The target was VacJ, from Neisseriaceae.

Target sequence: MYEVNRSVFIVVPREPFWQWLSNLPHSDLGDLTLAELQQDANSYLVPACQNIDEVWDEIEARTETIFAAELADWCDDESYWPDLTAELFNEWFNVQISSIVTDLADEPIEREAFADLDLNLN

Starting minibinder: VSALAQVLMNRVNQLLTEVENAPRIDEAKFARAAHVMRKVQRYVPPDNPRVVDLMQRIAAIEREMQ

Predicted structure:
Amino acid sequence: MYEVNRSVFIVVPREPFWQWLSNLPHSDLGDLTLAELQQDANSYLVPACQNIDEVWDEIEARTETIFAAELADWCDDESYWPDLTAELFNEWFNVQISSIVTDLADEPIEREAFADLDLNLN
Amino acid sequence: VSALAQVLMNRVNQLLTEVENAPRIDEAKFARAAHVMRKVQRYVPPDNPRVVDLMQRIAAIEREMQ
């Protein structure tokens, strides 16, 4: 097994995110619940940190990118997006940090570029 | 098929339809569709008719981008 030069966190949606999702036009959530949505929260990697405060520093530096990524899974029309502020991000999501990542695979981690949304940042 | 998987498949279908109907391929929207499709594949077997359709449409768009 291998150590990696990364720390990890997961972004778990809270009730404000659920309300936004439920109110999107053409949103057909059927029998989906917030609890079911929370079972498979997205994971993000940052450079390896020595403590939890350093992980929060990495998150804060990337808040707009993380928030946009969460919204874009469900709506890519930015006219429906809230302001991508740290205050709203922390209200809309519960961040769960895991400080140790162990790689059990024998082969090196491979990465593919993901096309980012073209954000009009102020 | 879970409620989450159904909603995600509907989302992929919507995104791909928008890409297919656009005069030029919106690469960012296509990348989002492919990303959401990877979530679908965690829950839905590859031989499910909806998954087969979505994967074929993804492959067709990828070939057009060549």
């Amino acid at each position: 097994m291998y150590e990696v030069n990364r720390s990890v966190f997961i972004v778990v949606p809270r009730e404000p995110f659920w309300q936004w999702l439920s109110n999107l036009p053409h949103s057909d959530l059927g029998d989906l619940t917030l609890a079911e949505l929370q079972q498979d929260a997205n994971s993000y990697l940052v450079p390896a940190c020595q403590n939890i405060d350093e992980v929060w520093d990495e998150i804060e530096a990337r808040t707009e990118t993380i928030f946009a990524a969460e919204l874009a899974d469900w709506c890519d029309d930015e006219s429906y997006w809230p302001d991508l502020t740290a205050e709203l991000f922390n209200e809309w999501f519960n961040v769960q940090i895991s400080s140790i990542v162990t790689d059990l695979a024998d082969e090196p981690i491979e990465r593919e570029a993901f096309a980012d949304l073209d954000l009009n940042l102020n | 098929v879970s409620a989450l998987a159904q909603v995600l498949m509907n989302r992929v279908n919507q995104l791909l339809t928008e890409v297919e109907n656009a005069p030029r391929i919106d690469e960012a929207k296509f990348a989002r569709a492919a990303h959401v499709m990877r979530k679908v594949q965690r829950y839905v077997p590859p031989d499910n008719p909806r998954v087969v359709d979505l994967m074929q449409r993804i492959a067709a768009i990828e070939r057009e981008m060549q």

All structures and binding outcomes here were computed, and none came from measurement.

For Arg32Ile, in the binder's second helix, the model expected binding to hold. Arginine had formed a salt bridge with target Asp73 and rested against Ala72 and Phe114. Isoleucine kept Ala72 and reached target Leu117, while binder Arg11 paired with target Asp76 and binder Val36 met Asp73. These gains may have offset the lost bridge. The starting sequence remained the working design.

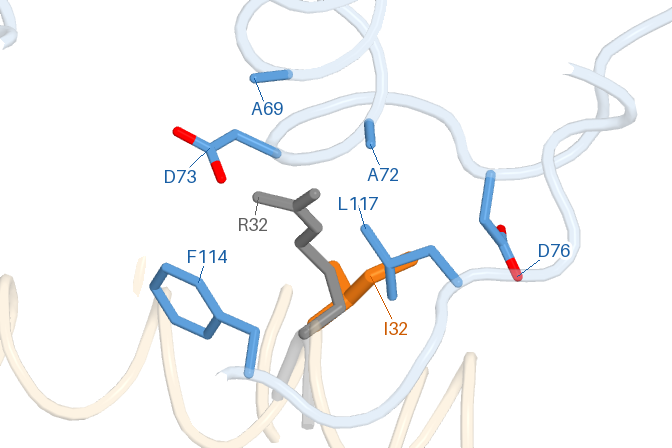
Arg32Ile, with the old side chain in gray, the new one in orange, and target residues including Ala72, Asp73, Phe114 and Leu117 in blue. These views use one predicted model apiece and draw its polar contacts as dashes; the text counts only contacts that most of the models share.

The next step combined Leu4Tyr, Leu8Met and Lys29Arg, and its predicted binding outlook was neutral. In the first helix, Tyr4 stayed on target Leu32 and exchanged Glu36 for Leu37 and a hydrogen bond to Asp40. The two conservative changes preserved their contacts, Met8 with target Trp74 and Arg29 with target Asp76. None was kept.

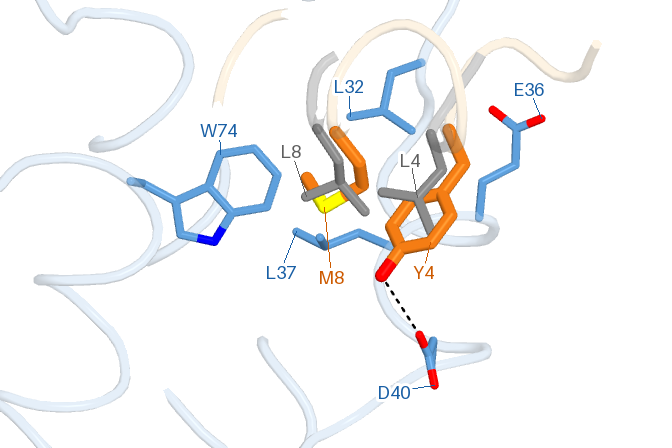
Leu4Tyr and Leu8Met beside target Leu32, Glu36, Leu37, Asp40 and Trp74.

Together, Ala3Lys and Val7Phe sharply decreased the binder's predicted affinity. Ala3 had lain against target Asp31 and Leu32, and Val7 against the hydrophobic Leu29, Leu32 and Trp74. The variant could not be placed reliably, so crowding by the larger side chains was only a possible explanation. Both were dropped.

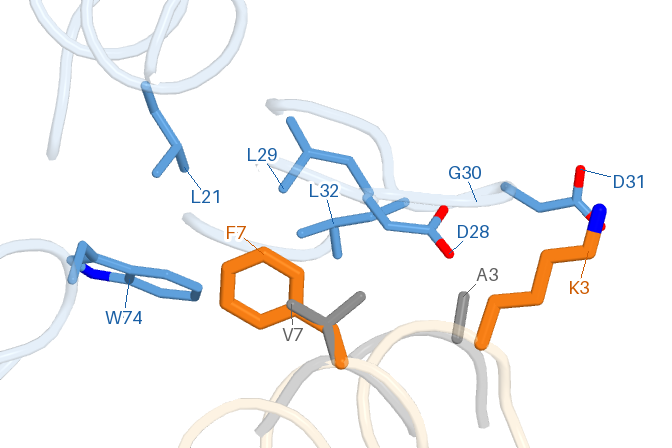
Val7Phe and Ala3Lys laid onto the earlier design's pose, near target Leu29, Asp31, Leu32 and Trp74.

For Ala3Ser, Lys29Thr and Ala31Gly, the model expected binding to fall. Ser3 only grazed target Asp31 and Leu32, and the short, neutral Thr29 lost the salt bridge to target Asp76. Binder position 31 made little contact either way, though glycine can destabilize a helix. Any of the three could have contributed, and all were discarded.

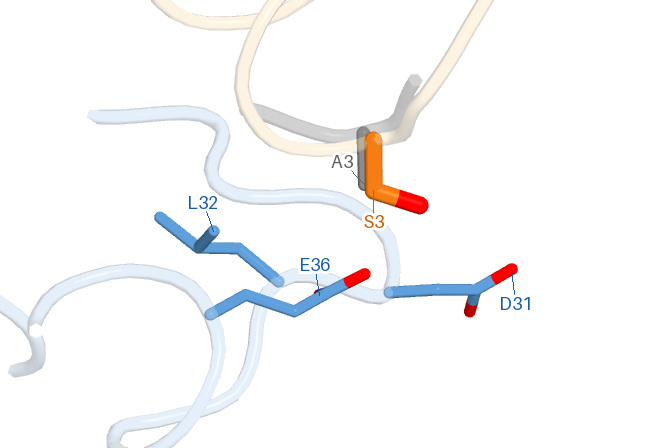
Ala3Ser beside target Asp31, Leu32 and Glu36.

With Ala3Glu, Arg11Met and Ala31Tyr, the computed binding outlook was negative. Binder Arg11 had hydrogen-bonded to the backbone of target Ala72, Asp73 and Trp74, which a methionine side chain cannot do, and Glu3 may have been repelled by target Asp31. No dependable model of the complex emerged to check either idea, and the working design stood.

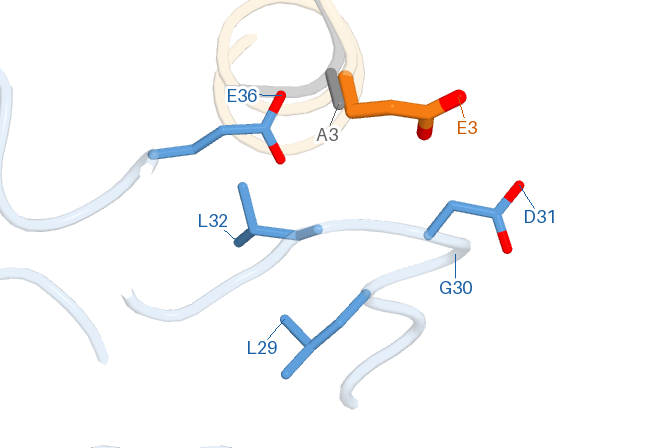
Ala3Glu with target Leu29, Gly30, Asp31, Leu32 and Glu36.

The Val7Ala and Tyr43Met changes increased predicted affinity, and both entered the working design. Ala7 still touched target Leu29, Leu32 and Trp74, while binder Leu4 reached Trp74 and binder Asn10 hydrogen-bonded to the backbone of target Asp28. The smaller residue may have let the first helix settle better. Target Asp40, meanwhile, lost its hydrogen bond from Tyr43 and its salt bridge with binder Arg42. This step alone could not apportion the credit.

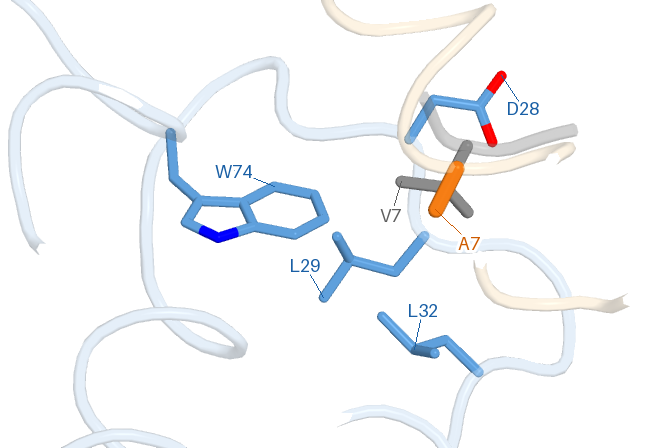
Val7Ala among target Asp28, Leu29, Leu32 and Trp74.

For Arg11Leu, the model expected binding to fall steeply. Leucine still touched target Trp74 but gave up the backbone hydrogen bonds to Ala72, Asp73 and Trp74 and the salt bridge to Asp76. Binder Lys29 and Arg32 lost their bridges too, suggesting that Arg11 anchored the surrounding interface. Arginine stayed.

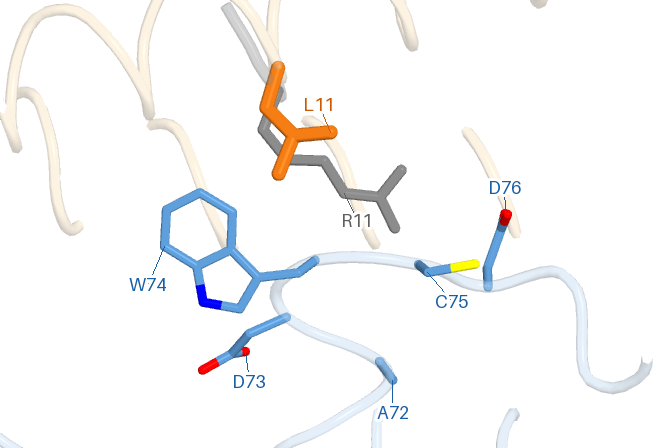
Arg11Leu beside target Ala72, Asp73, Trp74, Cys75 and Asp76.

Leu8Arg had a positive predicted binding outlook. Like leucine, arginine lay against target Trp74, but it also formed a salt bridge with Asp40. Its long hydrocarbon stem and charged tip apparently suited a site with an aromatic ring next to an acid. The change was carried forward.

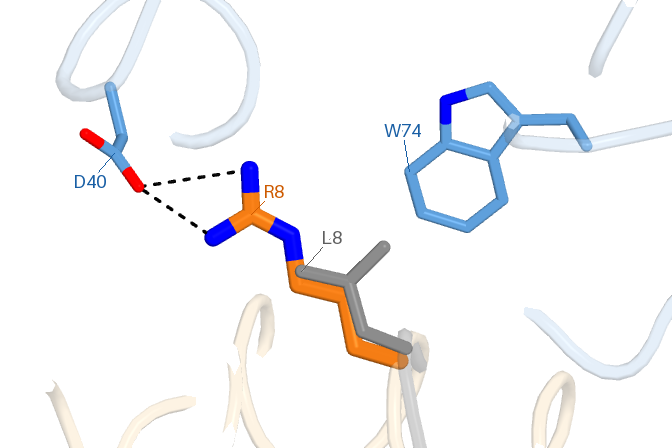
Leu8Arg with target Asp40 and Trp74.

Reverting position 7 with Ala7Val greatly decreased predicted affinity. Valine touched the same target residues as alanine, but binder Asn10 lost its hydrogen bonds to target Asp28 and binder Leu4 left target Leu37, although new backbone hydrogen bonds formed to Glu36. This isolated change suggested that even modest bulk here disturbed the seating of the helix. Alanine was retained.

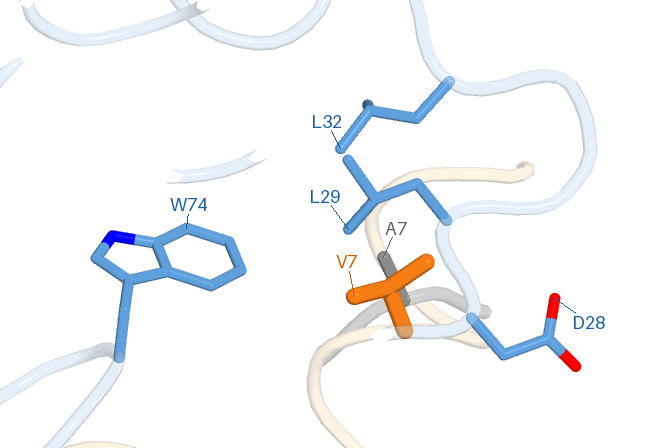
Ala7Val among target Asp28, Leu29, Leu32 and Trp74.

For Glu27Ile, in the second helix, the model expected binding to stay about level. Glutamate had only brushed target Leu117, and isoleucine found no consistent partner, as suited a peripheral position. The change was not adopted.

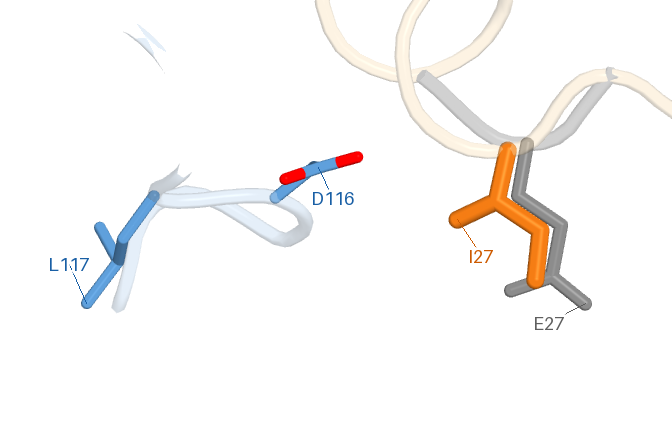
Glu27Ile near target Asp116 and Leu117.

The modelled binding outlook for Leu4Glu was negative. Glutamate stayed against target Leu32 and Leu37 but lost Trp74. Binder Arg8 switched its salt bridge from target Asp40 to Asp73, and binder Arg11 lost its hydrogen bond to Ala72. An acid probably fitted poorly on this hydrophobic patch with acidic edges, and leucine remained.

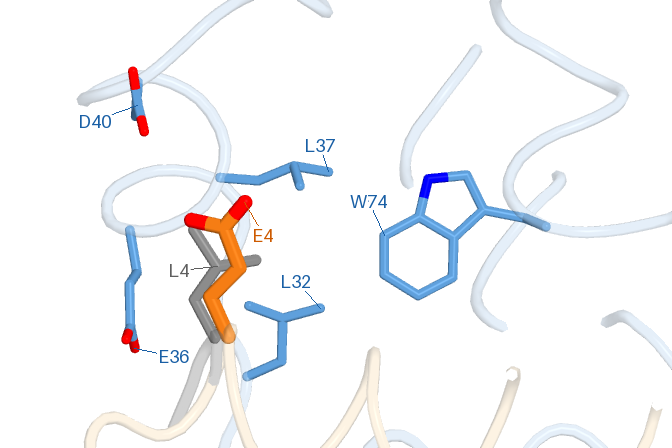
Leu4Glu beside target Leu32, Glu36, Leu37, Asp40 and Trp74.

Pairing Leu4Tyr with Leu15His strongly decreased predicted affinity. Tyr4 lacked leucine's contact with target Trp74, while His15 pressed against Asp76, which Leu15 had scarcely reached. Binder Arg8 again left Asp40, and Arg11 lost its bonds to the target backbone at Ala72 and Asp73. Tyrosine had been tolerated earlier, so either histidine or the altered surroundings could have been responsible. Neither change was kept.

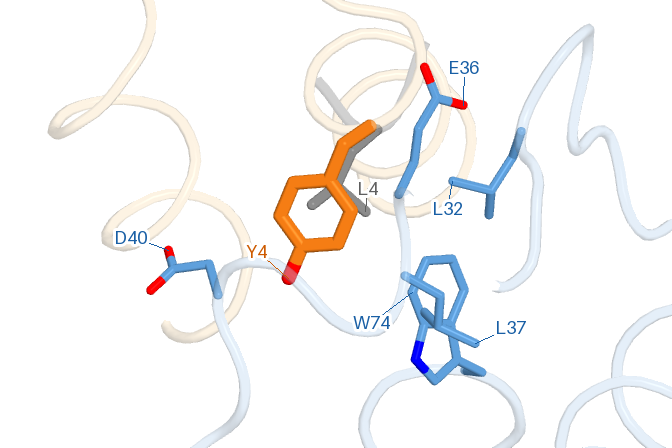
Leu4Tyr with target Leu32, Glu36, Leu37, Asp40 and Trp74.

For Arg38Lys, the model expected binding to hold. This second-helix position traded a glancing contact with target Phe114 for a salt bridge with Glu112. Ion pairs at the rim of an interface often add little, which may have applied here. The working design was unchanged.

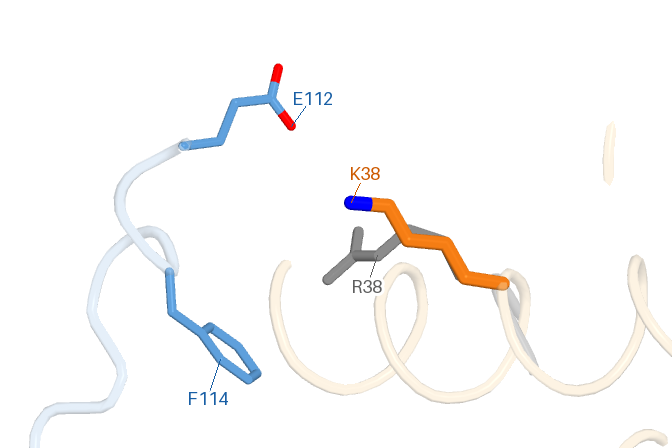
Arg38Lys near target Glu112 and Phe114.

His35Leu had a neutral predicted binding outlook. Histidine had skimmed target Asp73, whereas leucine settled against Phe114. The hydrophobic pairing brought no evident benefit and was not carried forward.

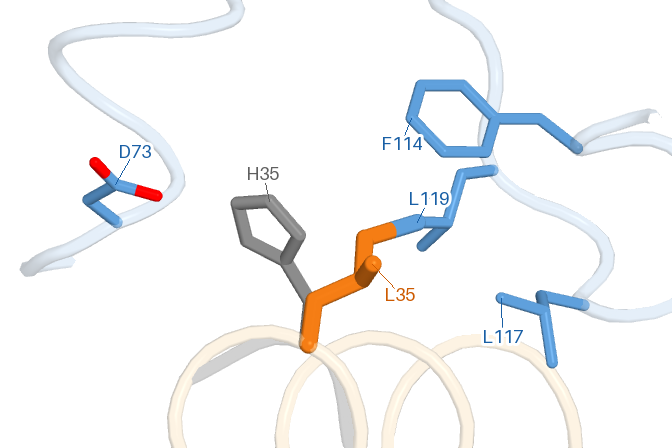
His35Leu with target Asp73, Phe114, Leu117 and Leu119.

Leu4Lys and Leu15Arg together decreased predicted affinity. Lys4 lost target Trp74 and hydrogen-bonded to the backbone of Leu37 and Gln39, while Arg15 engaged target Asp76 and the Ala72 backbone. The binder shifted: its Arg11 left Ala72 and Asp73 for target Ser27, and its Arg8 lost the Asp40 bridge. The new bonds seemingly did not repay those displaced, and both changes were dropped.

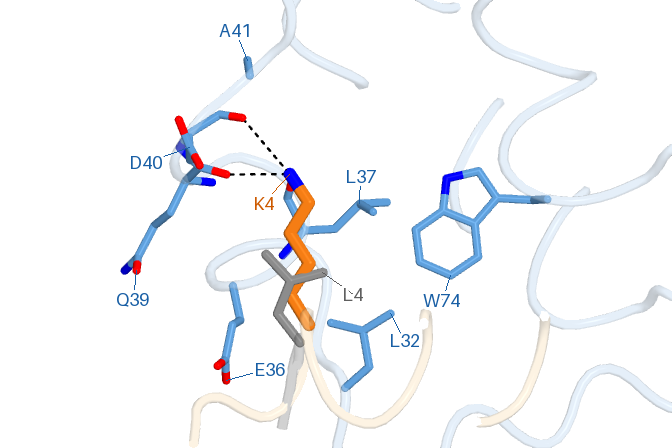
Leu4Lys beside target Leu32, Glu36, Leu37, Gln39 and Trp74.

For Gln14His, Arg42Phe and Met43Tyr, the model expected binding to rise. Met43 had made no lasting contact, whereas the restored tyrosine lay against target Asp40 and hydrogen-bonded to it. Binder position 14 still only grazed target His26, and position 42 remained without a steady partner. Elsewhere, binder Arg32 gained a bridge to target Asp116, and Ala7 lost touch with target Leu32. Tyrosine offered the most direct explanation, but no variant isolated it. All three were kept.

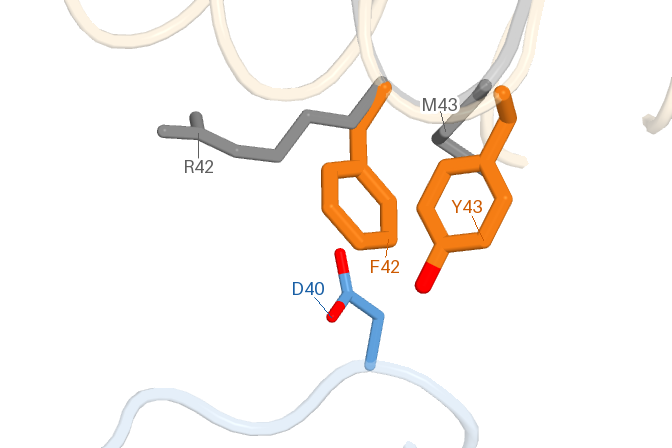
Met43Tyr and Arg42Phe with target Asp40.

That working design was the best overall, with a confidently modelled interface and far better predicted binding than the start. Its net changes were Val7Ala, Leu8Arg, Gln14His and Arg42Phe.

Final minibinder: VSALAQARMNRVNHLLTEVENAPRIDEAKFARAAHVMRKVQFYVPPDNPRVVDLMQRIAAIEREMQ

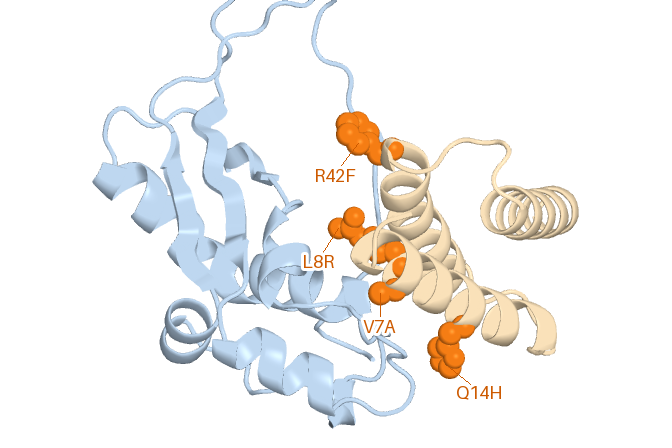
The whole final complex, with the target in pale blue, the binder in pale orange and side chains that differ from the start as orange spheres.

The predictions favored a binder whose first helix fitted closely against target Leu29, Leu32, Leu37 and Trp74, with leucine at position 4, a small alanine at 7 and Asn10 reaching target Asp28. They also favored positive charges facing the nearby acids: Arg8 spanning target Trp74 and Asp40, and especially Arg11 bonding to Asp76 and the backbone from Ala72 to Trp74. On the second helix, Lys29 paired with target Asp76, Arg32 and Lys39 with Asp73, and Tyr43 with Asp40, although Arg32 was replaceable early on and one improvement came despite losing Tyr43.

The changes tried at binder positions 27, 35 and 38 made little difference. The predictions argued against extra bulk at 7, a charge at 4, a hydrophobic replacement at 11, and new polar contacts that came at the expense of those made by Arg8 and Arg11.